# Mutating a minibinder against MutT

The target was the DNA mismatch repair protein MutT from Candidatus Uhrbacteria.

Target sequence: MNEEVRQQFYVGVNVALFRGGKLLLGLRKNVAGAGTWGLPGGHLESKEKLVDAARRELSEETGLKPEKLTFINLTNNSQDEKHYLQIAFRADGVEGEAEICEPDCCSTWQWFSTSELPEDIFPPHAAHIAAIIAEEVYRES

Starting binder: SKTFRYRGQEIELDADNAAEQIGDAAQEAIDFAEENPGEEDEPKKKIIDKYGNTPLGIAILAIVEAIYSAMSDDDDDDQ

Modelled complex:
């Protein structure tokens, strides 16, 4: 029997939403890295386009709807116990405030200055967020 | 211009739409890898044919290789 199936869960699609030099992060709850801050995002699903995953995850978690999503970074997290490919889109043309649409998984959304990021960043997102802020298109961590 | 960090080197990409082209190539590679697991030679050949050895071509090829490496791994259902 072969139960091995390609898992879309090892491709993460995340959204970088900036306003006034600040980045939107969520406080993780009841999931891996609970108590740390991470980007809105989640796993790519089978047959799903990257941009559609970014739009879906942002909407599901915050209720926000961007006018435009632009690919900005791919971070290869090959050093973790889990090998994740982290892909980021920048969201533009977003109105309104983030809502806590999945309260079982996220305690709150908060804007952080990119020069004053929280100390407790979700470790799989740490290099990813750093690369996004540095405007790097690809980073291998 | 955008940067690309590969094998300990930082490479600058001067093409106006480099990020868009990289994102499109990443999407295409994921689509192909999902339908053709382990068959990375064809997309790699297409990248070499299209971009040659330009900085952009090198960046896209590295990303295609990273995608195949990540999607061929058998990781648990952690998330």
């Amino acid at each position: 029997m072969n139960e091995e199936v390609r898992q879309q869960f090892y491709v993460g699609v995340n959204v970088a939403l900036f306003r006034g030099g600040k980045l939107l992060l969520g406080l993780r709850k009841n999931v891996a890295g609970a108590g740390t801050w991470g980007l809105p995002g989640g796993h790519l699903e089978s047959k799903e386009k990257l941009v559609d995953a970014a739009r879906r995850e942002l909407s599901e978690e915050t209720g926000l709807k961007p006018e435009k999503l632009t690919f900005i970074n791919l971070t290869n997290n090959s050093q973790d116990e889990k090998h994740y490919l982290q892909i980021a889109f920048r969201a533009d043309g977003v109105e309104g405030e983030a809502e806590i649409c999945e309260p079982d998984c996220c305690s709150t959304w908060q804007w952080f200055s990119t020069s004053e990021l929280p100390e407790d960043i979700f470790p799989p997102h740490a290099a990813h967020i750093a690369a996004i802020i540095a405007e790097e298109v690809y980073r291998e961590s | 211009s955008k940067t690309f960090r590969y094998r300990g080197q930082e490479i600058e990409l001067d093409a106006d739409n480099a990020a868009e082209q990289i994102g499109d190539a990443a999407q295409e590679a994921i689509d192909f890898a999902e339908e053709n697991p382990g068959e990375e030679d064809e997309p790699k050949k297409k990248i070499i044919d299209k971009y040659g050895n330009t900085p952009l071509g090198i960046a896209i090829l590295a990303i295609v290789e990273a995608i195949y490496s990540a999607m061929s791994d058998d990781d648990d259902d952690d998330q």

All structures and effects on binding were computed, not measured.

## Helices 1 and 3 and the first strand

The first mutant changed alanine 19 to leucine in the binder's helix 1, where alanine had grazed target Phe71. Against the starting design, it was predicted to be a better binder. Leu19 packed on target Val137, as did binder Phe4, although binder Arg5 lost its backbone hydrogen bond to target Tyr138. The longer side chain probably buried more hydrophobic surface, and it was kept.

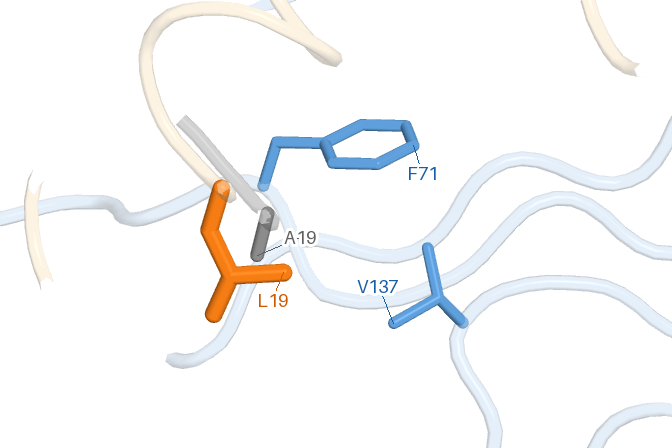
Alanine 19 to leucine near target Phe71 and Val137, with the old side chain gray, the new one orange and target residues blue. Each close-up shows one of several predicted models, with close polar atoms joined by dashes; only those that persist from model to model count as bonds in the text.

Next came methionine 71 to leucine in helix 3, where methionine had made no steady target contact. Predicted binding was on par with the best design so far. Leucine reached target Phe9, but this loop contact apparently added little, and methionine stayed.

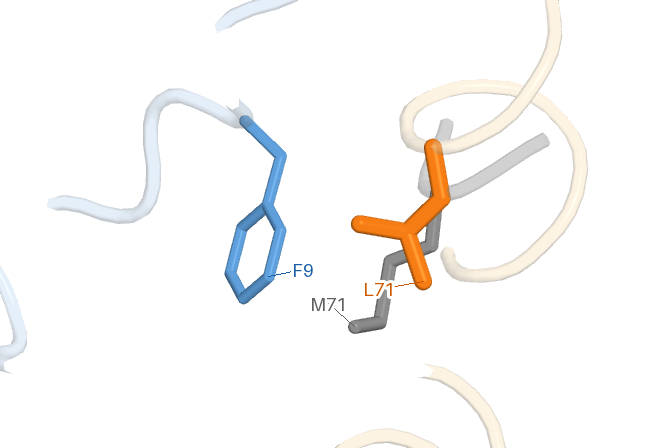
Methionine 71 to leucine beside target Phe9.

One mutant combined threonine 3 to arginine, leucine 13 to tyrosine and glycine 23 to isoleucine. The old residues had brushed the target: Thr3 at Glu135 through Val137, Leu13 at Val137 and Gly23 at Phe71. Predicted binding suffered badly, and no reliable complex emerged. All three side chains grew, so crowding was plausible, but none could be singled out.

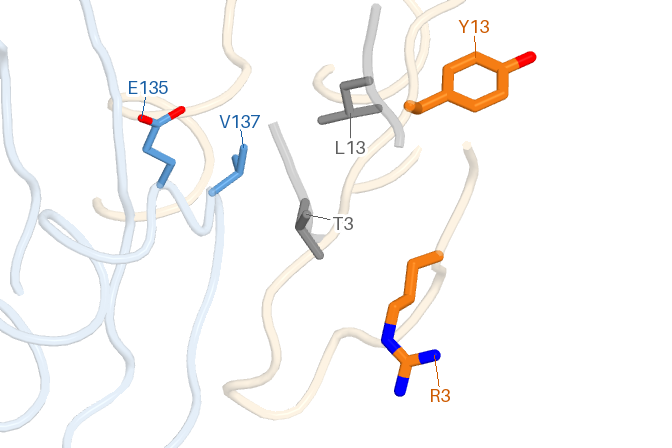
Leucine 13 to tyrosine and threonine 3 to arginine, overlaid on the earlier pose near target Glu135 and Val137.

Phenylalanine 4 to leucine came with leucine 19 to phenylalanine and aspartate 73 to proline. Phe4 had packed on target Val137 and Tyr138, Leu19 on Val137, and Asp73 had skimmed Phe9. The model made this a far poorer binder. Leu4 kept both partners, Phe19 added target Ile72, and Pro73 had no steady contact. These contacts did not explain the drop.

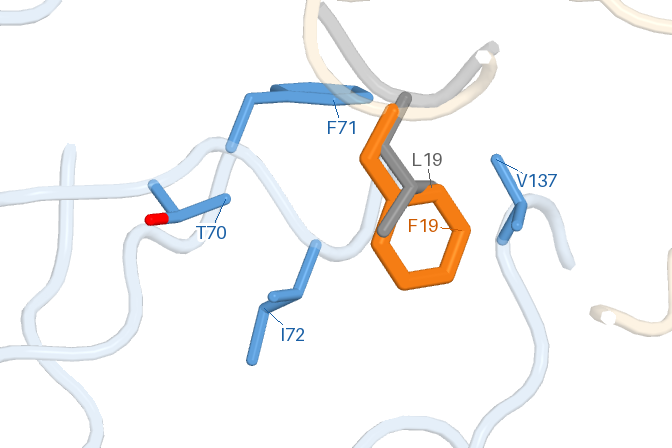
Leucine 19 to phenylalanine among target Thr70, Phe71, Ile72 and Val137.

## Around the target's Lys47 loop and Leu85

Glutamate 34 to lysine reversed a charge in helix 1 that had lightly touched target Ser46 and Lys47. Weaker binding was expected than for the best design so far. Lysine only grazed target Leu44, Glu45 and Lys47, and binder Ala66 left target Asn76. The new charge may have gained too little to offset its proximity to Lys47.

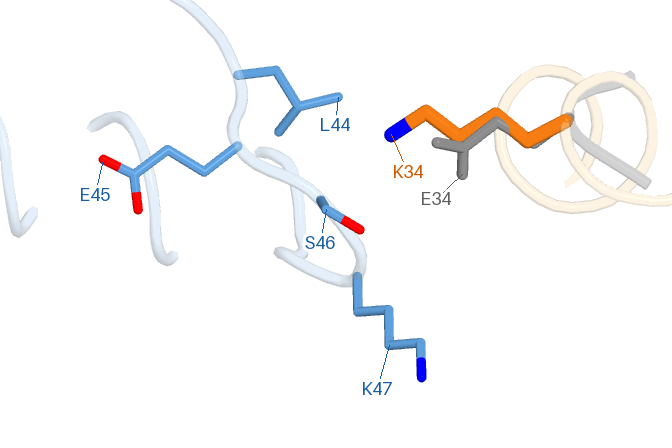
Glutamate 34 to lysine by target Leu44, Glu45, Ser46 and Lys47.

Another mutant joined glutamate 35 to tryptophan, alanine 70 to tryptophan and methionine 71 to phenylalanine. Glu35 had formed a salt bridge with target Lys47, Ala70 had rested on His83 and Leu85, and Met71 had lacked a steady partner. Modelled binding suffered. Trp70 and Phe71 of the binder both reached target Phe9, but the salt bridge and the Ala66 contact with target Asn76 disappeared. Those losses may have outweighed the aromatic packing.

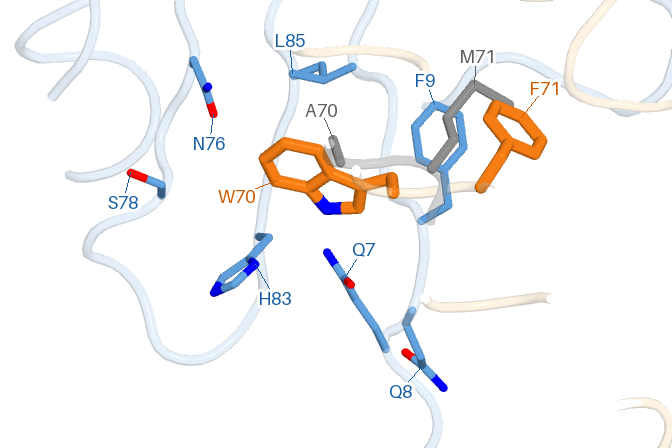
Alanine 70 to tryptophan and methionine 71 to phenylalanine near target Phe9, His83 and Leu85.

Alanine 70 to valine altered the same helix 3 site, facing target His83 and Leu85, on its own. It was predicted to give a better binder. Valine kept both contacts and added target Tyr10, while binder Ile63 gained Leu74. Binder Phe4 and Ala66 lost target Val137 and Tyr138, respectively. A small branched side chain seemed to fill the site better, and Val70 was carried forward.

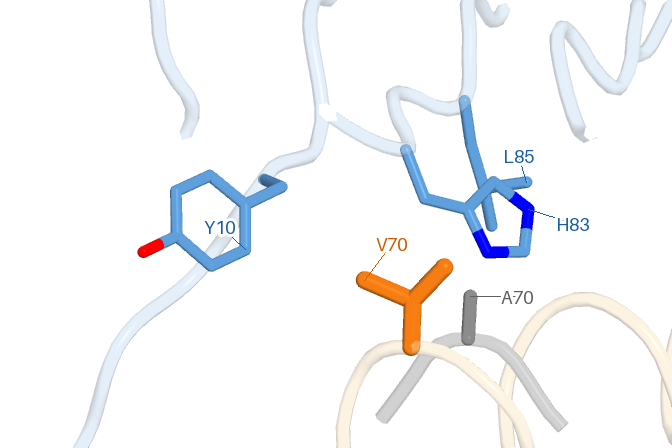
Alanine 70 to valine against target Tyr10, His83 and Leu85.

Glutamate 34 to arginine followed. In the updated model, Glu34 had packed on target Gln7 and Phe9 and hydrogen-bonded to the Lys47 backbone. Much weaker binding was predicted. Arginine instead packed on target Leu44 and Lys47 and hydrogen-bonded to the backbones of Glu45 and Glu48. These reasonable-looking contacts offered no clear reason for the decline.

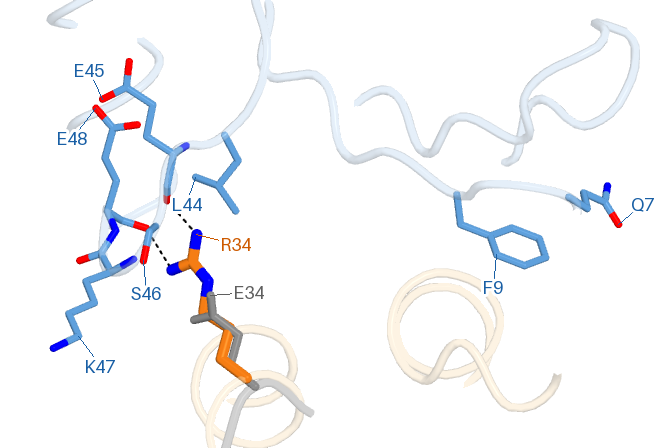
Glutamate 34 to arginine near target Gln7, Phe9 and the Leu44 to Glu48 loop.

## Binder loops, strand 1 and the neighboring helices

Aspartate 16 to tryptophan changed a loop residue with no steady target contact. Predicted binding fell sharply, and the binder could not be placed reliably. Trading an exposed charge for a large ring may have disturbed the loop, though the contacts gave no evidence.

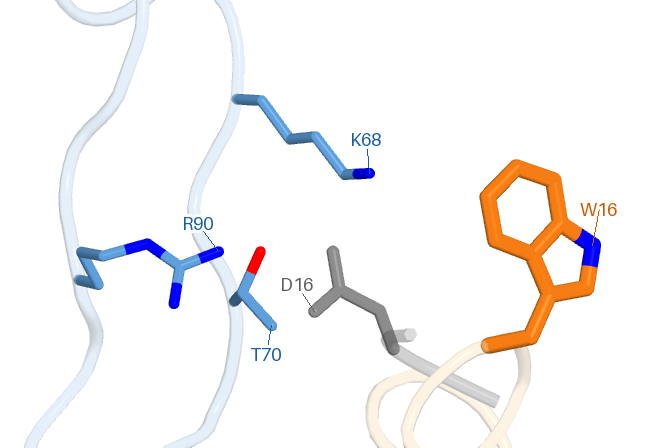
Aspartate 16 to tryptophan, overlaid on the earlier pose near target Lys68, Thr70 and Arg90.

Arginine 7 to histidine was paired with isoleucine 67 to methionine and valine 70 to leucine. Arg7 had lacked a steady partner, Ile67 had packed on target Leu74 and Leu85, and Val70 on Tyr10, His83 and Leu85. The prediction was a far poorer binder, with no trustworthy binding arrangement. Reshaping two neighboring side chains perhaps spoiled the fit around target Leu85, but no mutation was tested separately.

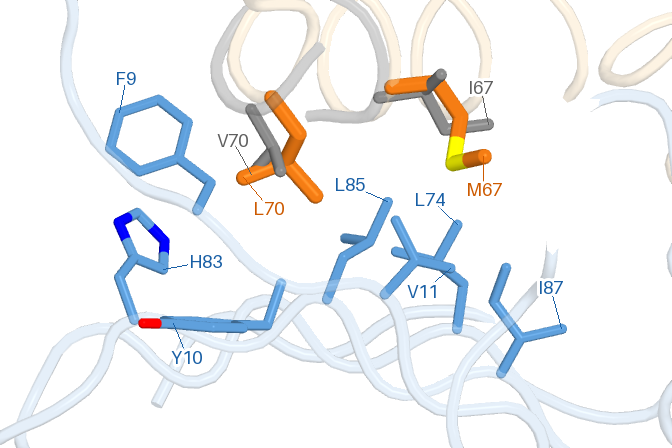
Valine 70 to leucine and isoleucine 67 to methionine near target Tyr10, Leu74, His83 and Leu85.

The next mutant carried arginine 5 to lysine, arginine 7 to tyrosine and alanine 62 to serine. Arg5 had brushed target Glu136 and Tyr138, Ala62 had brushed Tyr138, and Arg7 had held no steady contact. It was expected to bind much more weakly. Lys5 only skimmed Glu136, while Tyr7 and Ser62 made no lasting contact. Binder Ile63 lost target Leu74, although Ala66 gained Tyr138 and Val70 gained Phe9. Such modest shifts left the large drop unexplained.

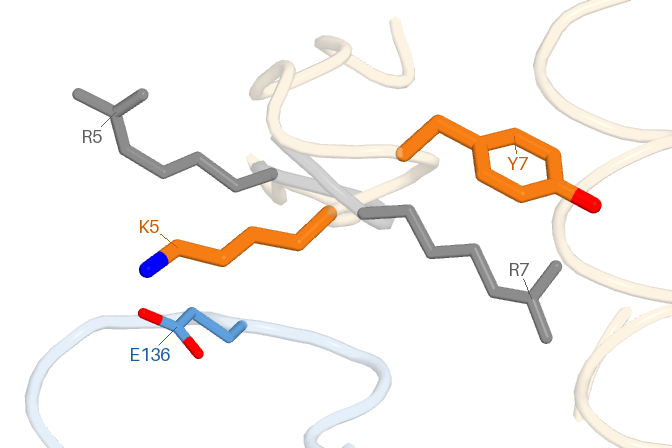
Arginine 5 to lysine and arginine 7 to tyrosine near target Glu136, with the old binder overlaid on the new pose.

Lysine 2 to leucine and aspartate 73 to alanine then accompanied glutamate 34 to arginine. Lys2 and Asp73 had lacked steady contacts, while Glu34 had touched target Gln7, Phe9 and the Lys47 backbone. Predicted binding improved, and all three were kept. Leu2 and Phe4 packed on target Val137, and binder Thr3 and Arg5 gained backbone hydrogen bonds to Glu135 and Tyr138. Arg34 again bonded to the target's Glu45 and Glu48 backbones, and Ala73 remained free. Since Arg34 alone had fared badly, the gain probably depended on its companions, perhaps through firmer strand pairing.

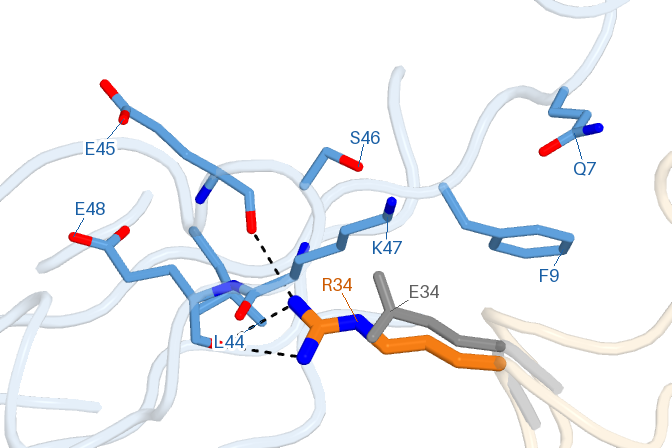
Glutamate 34 to arginine in the triple mutant, near target Glu45, Lys47 and Glu48.

Glycine 23 to isoleucine returned with isoleucine 30 to tyrosine and alanine 59 to tryptophan. Gly23 had grazed target Phe71, Ile30 had packed on Leu44 and Leu50, and Ala59 had lacked a steady partner. This was modelled as a far poorer binder, without a dependable pose. Both mutants containing Ile23 had ended this way, suggesting little room there, though each carried other bulky mutations.

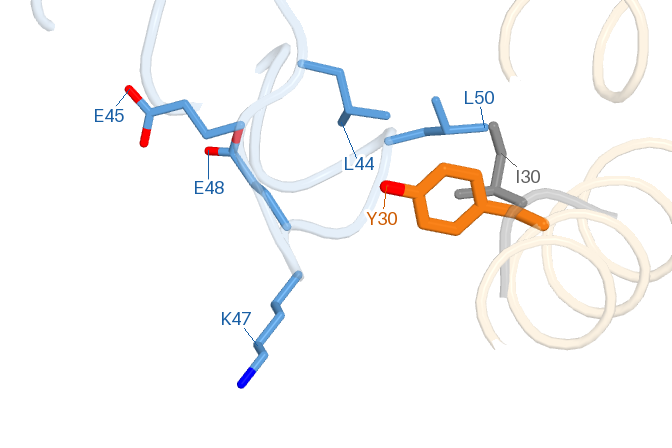
Isoleucine 30 to tyrosine, overlaid on the earlier pose near target Leu44 and Leu50.

Phenylalanine 4 to alanine came with arginine 7 to lysine and aspartate 77 to glutamine. Phe4 had packed on target Val137 and Tyr138, the Arg7 backbone had hydrogen-bonded to Glu140, and Asp77 had made no steady contact. Stronger binding was predicted, and this became the best design so far. Ala4 merely brushed its partners, and Lys7 and Gln77 had no steady ones. Binder Leu13 lost target Val137, but Ala26 gained Phe71. Removing the ring may have let helix 1 settle closer, although no mutation was isolated.

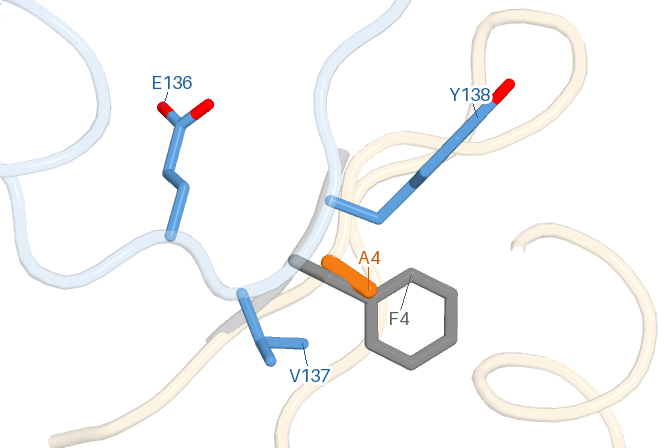
Phenylalanine 4 to alanine beside target Glu136, Val137 and Tyr138.

## The binder's tail and the target's Leu50

Aspartate 74 to glutamine neutralized a tail residue that had skimmed target Gln7. Predicted binding was essentially unaffected, so aspartate stayed. Glutamine grazed target Phe9, Tyr10 and Val11. Binder Ala73 gained target Phe9 while Leu19 lost Val137, possibly an even trade.

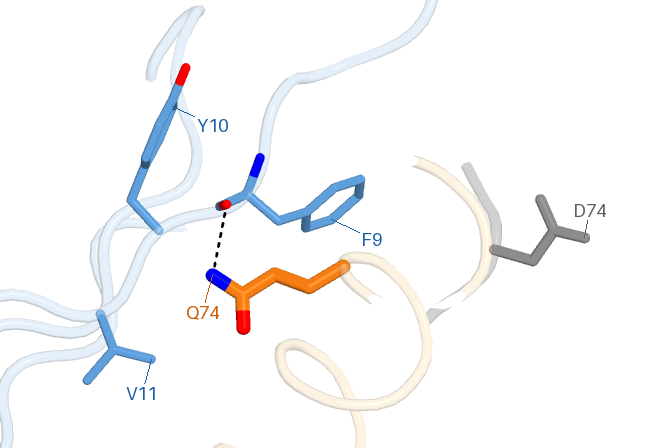
Aspartate 74 to glutamine near target Phe9, Tyr10 and Val11, with the old binder overlaid on the new pose.

Glutamine 27 to leucine altered a helix 1 residue that had packed on target Lys49 and Leu50 and hydrogen-bonded to the Leu50 backbone. It was predicted to leave a far poorer binder. Leucine packed on target Leu50 and Phe89 but could not form that bond. Binder Tyr6 gained target Glu140, yet Leu19, Ile22 and Ile30 lost Thr70, Phe71 and Leu44, respectively. The glutamine's amide had probably held the helix in position.

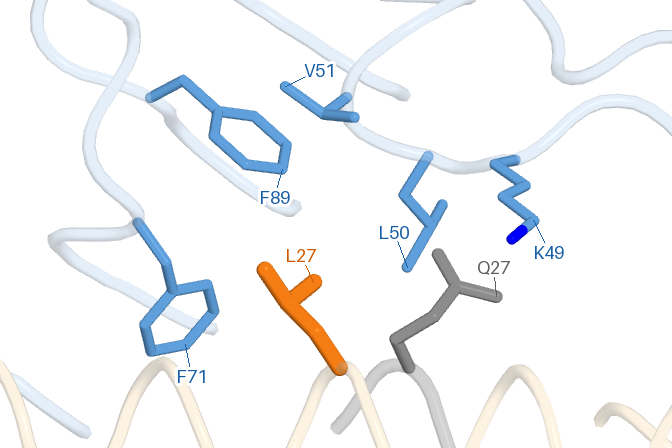
Glutamine 27 to leucine among target Lys49, Leu50 and Phe89.

## The whole interface

The best design overall carried the mutations to Leu2, Ala4, Lys7, Leu19, Arg34, Val70, Ala73 and Gln77. It had a confidently modelled interface and was predicted to bind far better than the start.

Final binder: SLTARYKGQEIELDADNALEQIGDAAQEAIDFARENPGEEDEPKKKIIDKYGNTPLGIAILAIVEAIYSVMSADDDQDQ

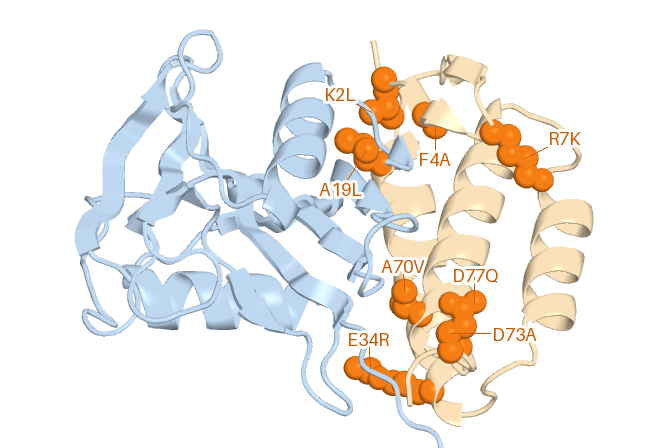
The final complex, with the target pale blue, the binder pale orange and mutated side chains as orange spheres.

The predictions favored aliphatic residues at binder positions 2, 19 and 22 around target Val137, with backbone pairing from Thr3 and Arg5 along the target's Glu135 to Tyr138 stretch. Position 4 did not need a ring. Helix 3 favored compact hydrophobic side chains: Ile63 against target Phe71, Leu74 and Tyr138, and Ala66, Ile67 and Val70 around Leu85. Near target Leu50, the preferred arrangement was a hydrogen-bonding Gln27, a hydrophobic Ile30 and an acidic Asp31 facing Lys49.

The predictions argued against leucine at binder position 27, tryptophan at 16, and a positive charge introduced alone at 34. Added bulk at 23, or anything larger than valine at 70, also looked risky, though these appeared only in combinations. Extra contact with target Phe9 brought no predicted gain by itself.